Sequence changes in a minibinder against a DUF2007 domain-containing protein

The target was a DUF2007 domain-containing protein from Bacteroidota.

Target sequence: MQKDWVLIYTTTNNNSAQIVKSVLGSEGINAVVVNKRDSMNLHLNNASVELYVKSNDAIKAVNIINKNEL

Starting minibinder, 76 residues: SLEEERRYKRTVYALARIVLEAKREGASADEILRRGVAYIEENGLDFPVYFPYVAHFYLQYSIERLEKLVAEGEAQ

The two are predicted to dock like this:
Amino acid sequence: MQKDWVLIYTTTNNNSAQIVKSVLGSEGINAVVVNKRDSMNLHLNNASVELYVKSNDAIKAVNIINKNEL
Amino acid sequence: SLEEERRYKRTVYALARIVLEAKREGASADEILRRGVAYIEENGLDFPVYFPYVAHFYLQYSIERLEKLVAEGEAQ
Repeated sequence: MQKDWVLIYTTTNNNSAQIVKSVLGSEGINAVVVNKRDSMNLHLNNASVELYVKSNDAIKAVNIINKNEL
Repeated sequence: SLEEERRYKRTVYALARIVLEAKREGASADEILRRGVAYIEENGLDFPVYFPYVAHFYLQYSIERLEKLVAEGEAQ
């Protein structure tokens, strides 16, 4: 359903995460930055900084990130 | 349950295969995303659970890394 938080971006650089959060914010998307050193997300994830958005914003957020080459 | 865990693993490895094949074809990030989302929707899967594997994890993986994941899934 559209109320869950979903991961849409990971990075090892907190500055990159803050830039992405700001760009999404300018498009009206609320993004939460989470620093997850030693992530346990099926050990398929090597990044330490994650961005989450509400599920109903997820596709738009990913498209914005991709189009801005972030 | 064990059945739900097995279905979860099969699903994430199937998404890895979809992304791998799309990357081998030279598909754009947008097209890879569309294929992954279509799979999630066509199979009635929980969008918040599986979307990160397509949109973030597998989209950003190299072909070589995806090949290892797919091979790992086949060994399961």

Every structure and every verdict on binding here came from computed predictions rather than measurements.

The first variant changed the binder's third helix with P48E. Pro48 had rested against target Asp4 and Val6. Predicted binding improved, and this became the parent sequence. Glu48 lay against target Asp4 despite their like charges, and the binder shifted. Its Lys9, Tyr13 and Leu33 picked up target Leu42, His43 and Ile59, respectively, while its Ala55 left target Val62 and its His56 lost both target Tyr9 and a hydrogen bond to the target Thr10 backbone. Removing a rigid proline may have allowed a better overall fit.

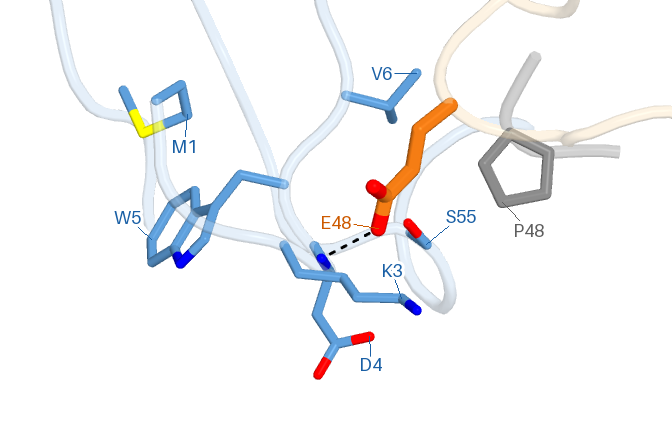
P48E beside target Lys3, Asp4, Val6 and Ser55, with the old side chain gray, the new one orange and target residues blue. Each close-up shows one of several predicted models, with close polar atoms joined by dashes; some don't hold up in repeat predictions, and the text doesn't count them.

Y58V replaced a third-helix tyrosine that touched target Val62 and Asn66 and hydrogen-bonded to the latter. The variant outperformed the parent sequence in silico by a wide margin and was carried forward. Val58 only grazed target Val62, but in the binder's second helix Ala29 now met target Asn66, and Asp30 gained packing and a backbone hydrogen bond with target Asn63. Binder Lys9, Tyr13 and Tyr61 gave up contacts around target Leu42 and His43. The smaller side chain probably let the second helix settle against the target's helix.

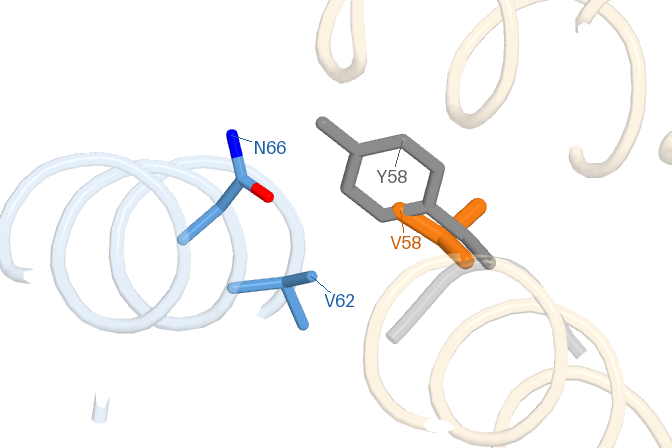
Y58V with target Val62 and Asn66.

Next came D30T. Binder Asp30 sat against target Asn63, hydrogen-bonding through both backbone and side chain. Predicted binding was greatly reduced, and the change was dropped. Thr30 still hydrogen-bonded to that asparagine but lost the backbone bond and the packing, suggesting that a branched side chain fitted this close approach poorly.

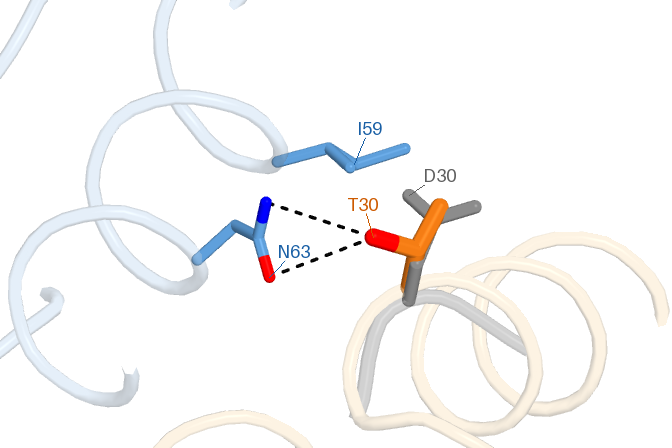
D30T with target Ile59 and Asn63.

One turn along the second helix, R34S shortened an arginine that leaned on target Ile59. This variant underperformed badly in silico. Ser34 made no lasting target contact, and binder Asp30 lost its packing against target Asn63. Arginine's long hydrocarbon stem likely helped cover the isoleucine and steady this stretch of helix.

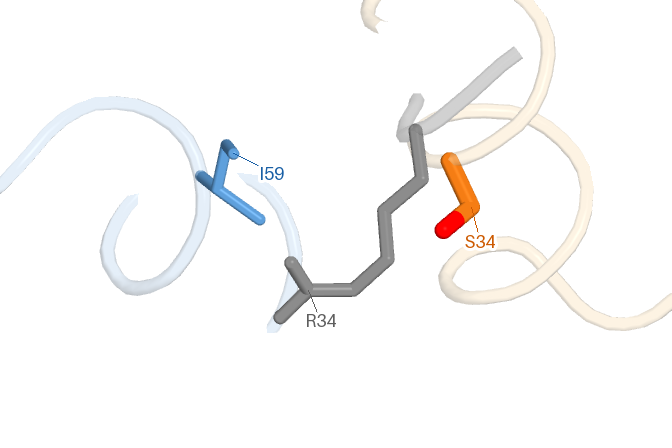
R34S with target Ile59.

In the first helix, Y13T replaced a tyrosine that no longer had a consistent target partner. Predicted binding was essentially unchanged, so the parent sequence stayed. Thr13 found no partner either, which probably explains why the ring was dispensable.

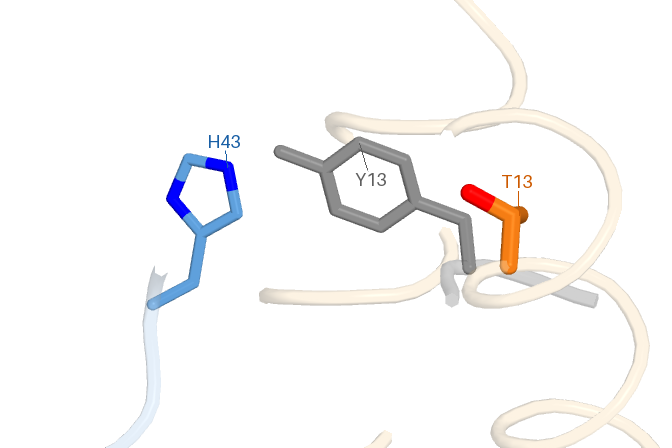
Y13T with target His43.

E48R and L59A were made together in the third helix. Glu48 at this stage touched target Lys3, while Leu59 nestled against target Val62, Ile65 and Asn66. The pair sharply reduced predicted binding. Arg48 reached target Asp4, Ala59 held on to nothing, and binder Ala55 traded target Ile8 for Val62. Losing the leucine's hydrophobic packing was a plausible cause, although neither change was tested alone.

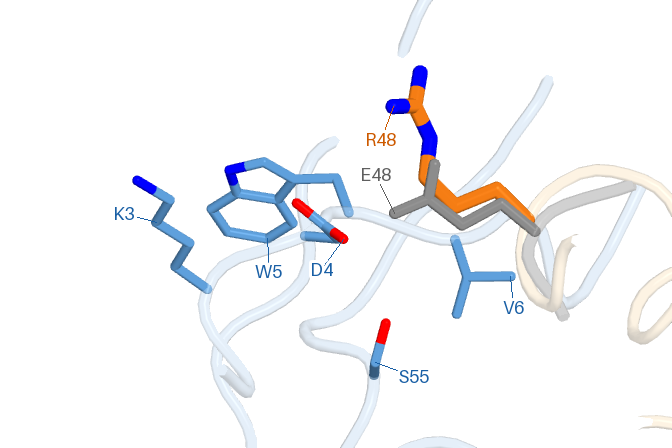
E48R with target Lys3, Asp4, Val6 and Ser55.

F47Y added a hydroxyl to a third-helix ring that lay on target Val6, Ser55 and Ala58. In silico, the variant fell far short of the parent sequence. Tyr47 kept the first two contacts but lost target Ala58, while binder Ala55 gained target Val62. The polar hydroxyl may have kept the ring from seating fully.

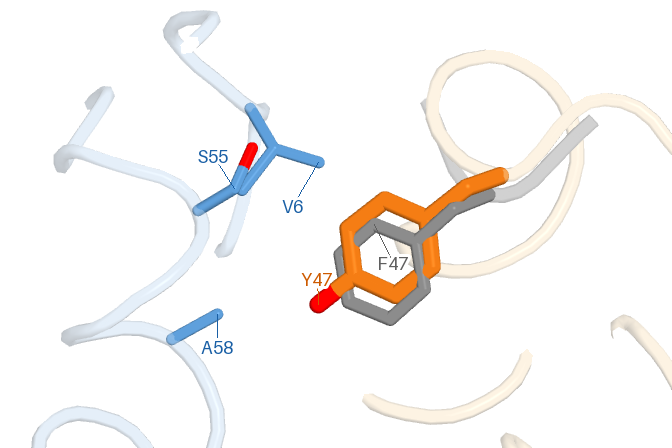
F47Y with target Val6, Ser55 and Ala58.

F51Y made the same substitution one turn later. Binder Phe51 bridged Val6 and Ile8 on a target strand and Ala58, Ile59 and Val62 on the target's helix. Predicted binding dropped steeply, and the complex could not be modelled reliably. A hydroxyl is costly to bury without a hydrogen-bond partner, and this nonpolar pocket probably offered neither a partner nor spare room.

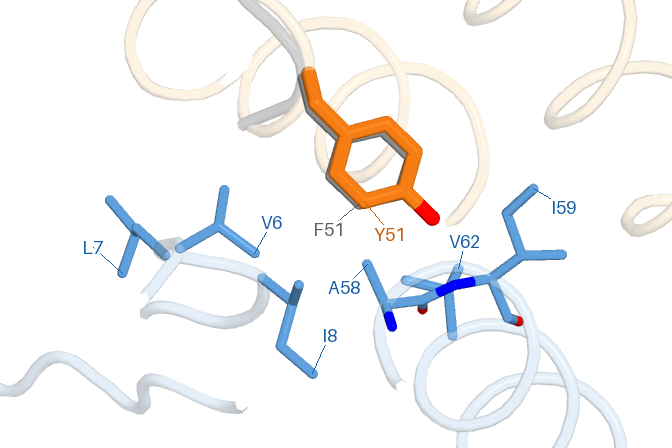
F51Y laid onto the parent sequence's pose, with target Val6, Ile8, Ala58, Ile59 and Val62.

D30K reversed the charge of the binder aspartate that hydrogen-bonded to target Asn63. The variant strongly underperformed in silico. Lys30 merely brushed target Ile59 and Asn63, with the hydrogen bonds gone, although binder Ala55 picked up target Val62. Since neutral threonine had also fared poorly, the loss of aspartate's bonding geometry seemed a better explanation than the positive charge alone.

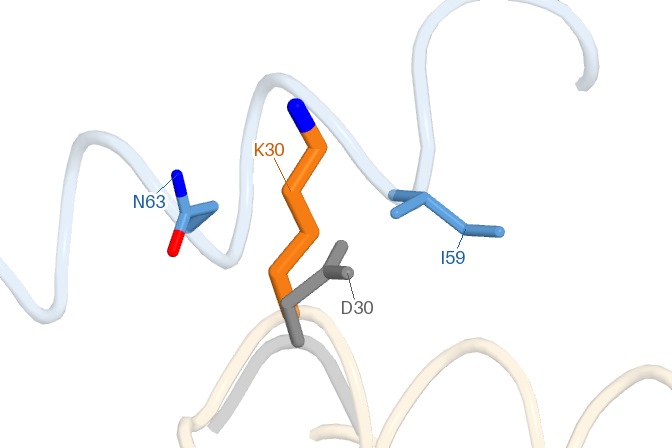
D30K with target Ile59 and Asn63.

Y8L and Y53V together removed tyrosines from the first and third helices, each in glancing contact with target Leu42. Predicted binding was much reduced. Neither replacement engaged the target, and binder Ala55 moved from target Ile8 to Val62. Such small contact differences did not readily explain the result. One or both rings may have supported the binder's own fold.

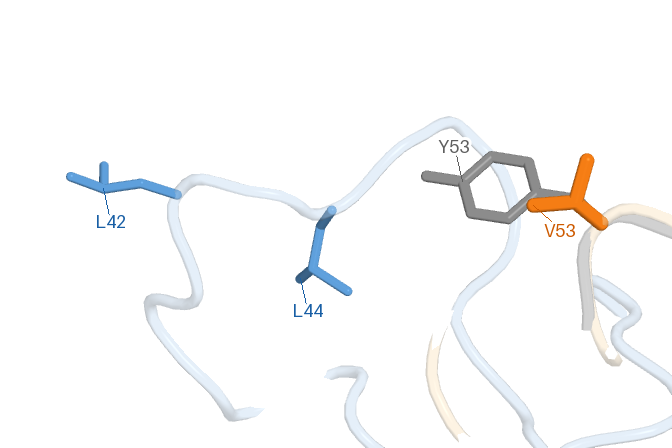
Y53V with target Leu42 and Leu44.

Q60N trimmed one methylene from a third-helix glutamine that hydrogen-bonded to the backbone of target Thr10. The variant performed about as well as the parent sequence in silico and was not adopted. Asn60 no longer made the bond, which suggested that it had contributed little, perhaps because water could take its place.

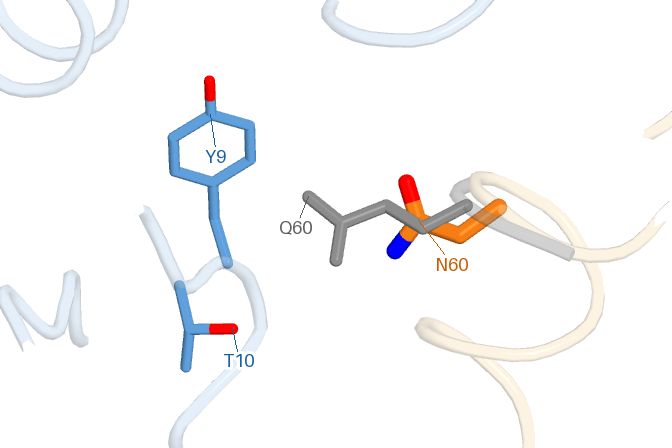
Q60N with target Tyr9 and Thr10.

With F51L, leucine replaced the binder ring lodged among target Val6, Ile8, Ala58, Ile59 and Val62. A large reduction in predicted binding followed, and the binder's placement was too uncertain to assign contacts. Hydrophobicity alone was apparently insufficient, as leucine lacks the reach and flat face of phenylalanine.

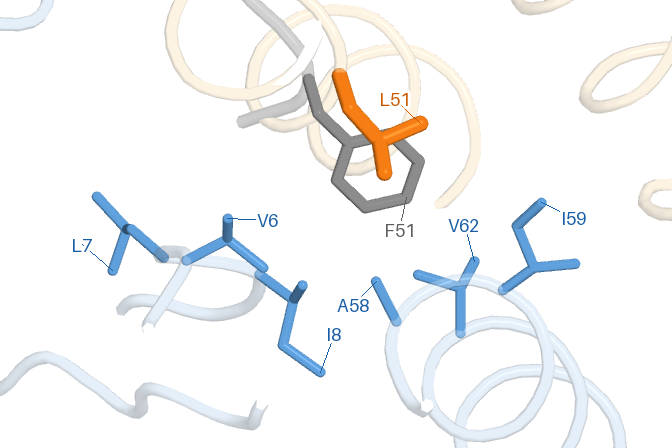
F51L with target Val6, Ile8, Ala58, Ile59 and Val62.

L59F put an aromatic ring where the binder's leucine met target Val62, Ile65 and Asn66. This variant underperformed heavily in silico and gave no dependable model of the complex. The wider, stiffer side chain may have been a poor match for the surface of the target's helix.

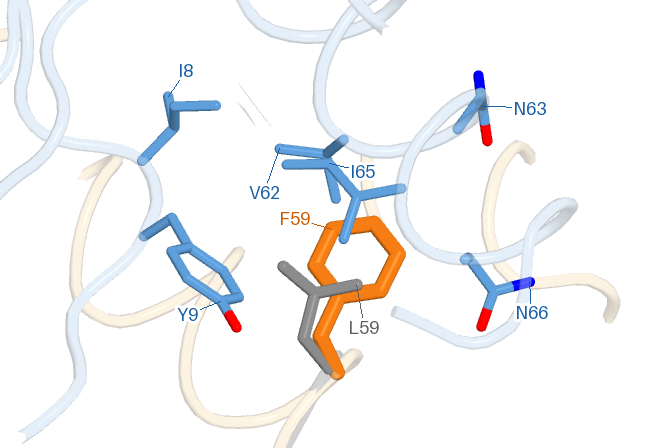
L59F laid onto the parent sequence's pose, with target Val62, Ile65 and Asn66.

A22G in the first helix was paired with V49E in the third. Neither original residue had sustained contact with the target. Predicted binding improved, and both changes entered the parent sequence. Gly22 and Glu49 also stayed off the target, so contacts offered no explanation. An indirect effect on the binder's shape or charge was possible, but it could not be assigned to either change.

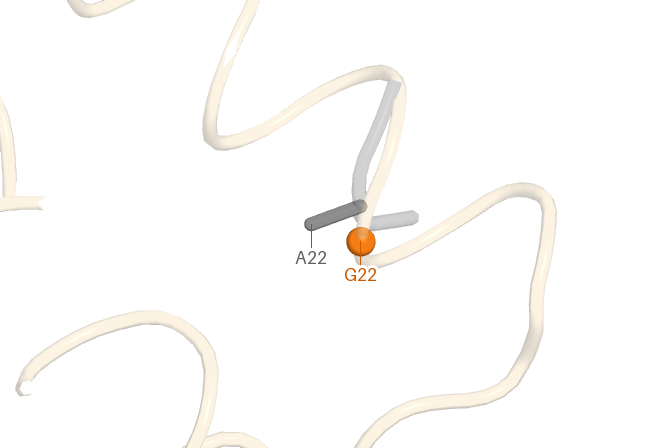
A22G, with no target residue close enough to be drawn.

On that background, F51I exchanged the binder ring spanning target Val6, Ile8, Ala58, Ile59 and Val62 for a beta-branched side chain. It underperformed the new parent sequence by a long way in silico, with no trustworthy binding orientation. Taken with the tyrosine and leucine results, this suggested that the pocket favored phenylalanine's particular size, shape and lack of polarity.

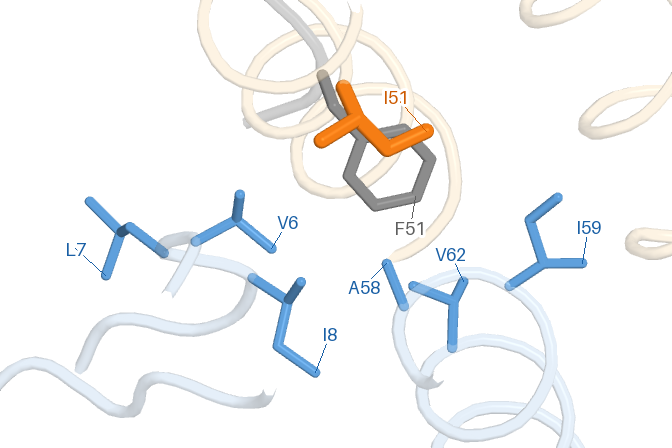
F51I with target Val6, Ile8, Ala58, Ile59 and Val62.

F47L and L59W shrank one third-helix side chain and enlarged another. Phe47 had covered target Val6, Ser55 and Ala58, and Leu59 had covered target Val62, Ile65 and Asn66. Predicted binding was severely reduced, and the arrangement of the complex became uncertain. A gap at binder position 47, crowding at position 59, or both could have been responsible.

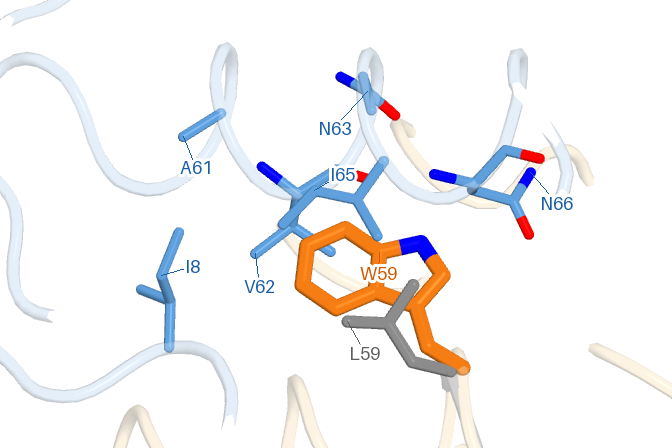
L59W laid onto the parent sequence's pose, with target Ile8, Val62, Ile65 and Asn66.

L59E introduced a negative charge in place of the leucine resting on target Val62, Ile65 and Asn66. In silico, it greatly underperformed the parent sequence. No reliable complex emerged, but stripping water from a carboxylate to set it against valine and isoleucine would likely have been costly.

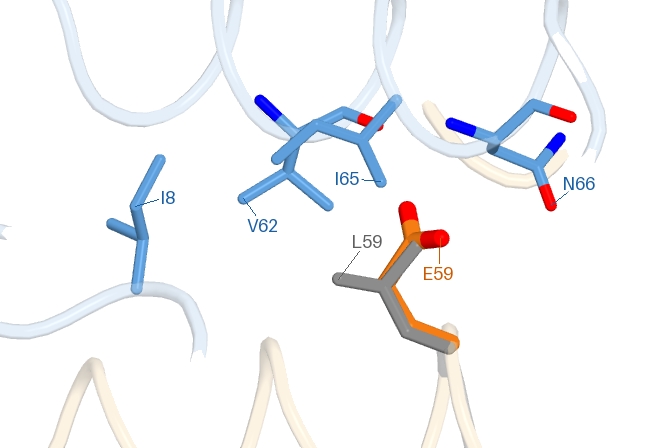
L59E laid onto the parent sequence's pose, with target Ile8, Val62, Ile65 and Asn66.

L59Q presented a neutral amide to the leucine's same partners, target Val62, Ile65 and Asn66. Predicted binding again fell sharply. Gln59 kept target Val62 and hydrogen-bonded to the backbone of target Ile8, but lost the other two contacts, and binder Ala29 also came away from target Asn66. The new bond apparently could not make up for leucine's close nonpolar fit.

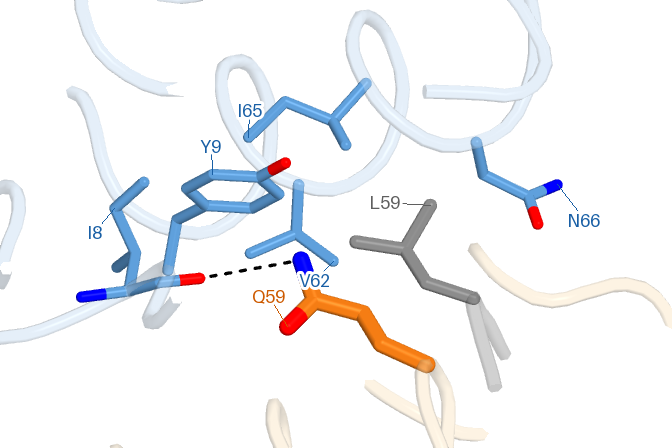
L59Q with target Ile8, Val62, Ile65 and Asn66.

A29H enlarged the second-helix alanine that sat against target Asn66. The variant underperformed by a wide margin in silico and was discarded. His29 kept the contact and even added a hydrogen bond to that asparagine, so the contacts did not explain the loss. The close approach of the helices may have favored a small residue.

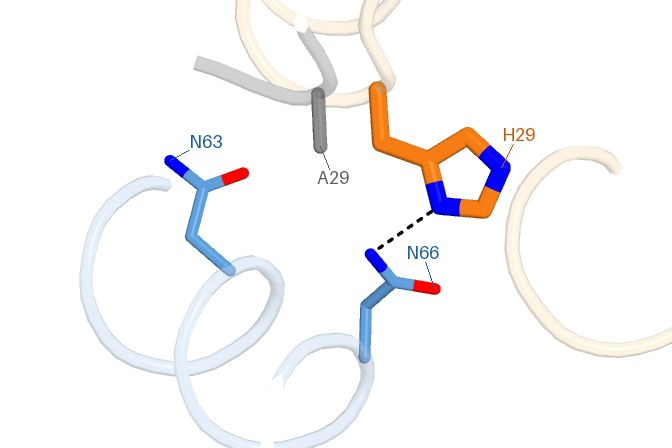
A29H with target Asn63 and Asn66.

The best design overall carried A22G, P48E, V49E and Y58V. It far outperformed the starting design in silico, and its interface was predicted with confidence.

Final sequence: SLEEERRYKRTVYALARIVLEGKREGASADEILRRGVAYIEENGLDFEEYFPYVAHFVLQYSIERLEKLVAEGEAQ

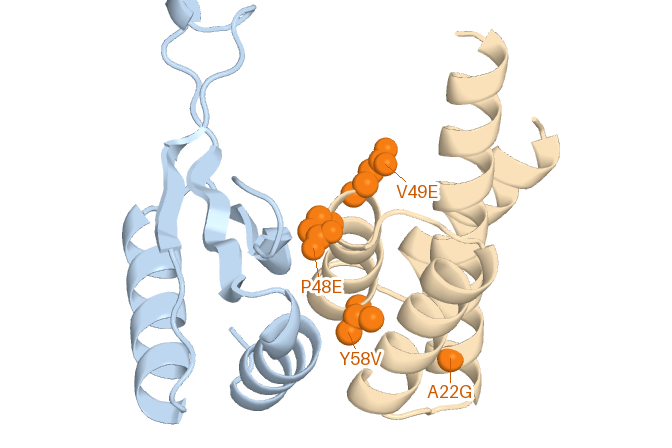
The whole final complex, with the target pale blue, the binder pale orange and side chains that differ from the start as orange spheres.

For this target, the predictions favored a binder that covered the hydrophobic patch formed by the target's strand residues Val6 and Ile8 and helix residues Ala58, Ile59, Val62 and Ile65. The binder's third helix did this with phenylalanine at position 51 in the center, flanked by phenylalanine at 47 and leucine at 59. Its second helix covered target Ile59 with Leu33, Val37 and the long side chain of Arg34, hydrogen-bonded to target Asn63 through Asp30, and met target Asn66 with the small Ala29. Valine was favored over tyrosine at binder position 58 and glutamate over proline at 48, probably because of how they let the binder seat itself.

The predictions argued against adding hydroxyls to the two phenylalanines, putting an aliphatic residue at binder position 51, and making position 59 aromatic, polar or charged. They also disfavored replacing binder Asp30, shortening Arg34, enlarging Ala29, or removing Tyr8 and Tyr53 together. A new hydrogen bond was no guarantee of better predicted binding, and preserving the fit on the hydrophobic patch was the safer guide.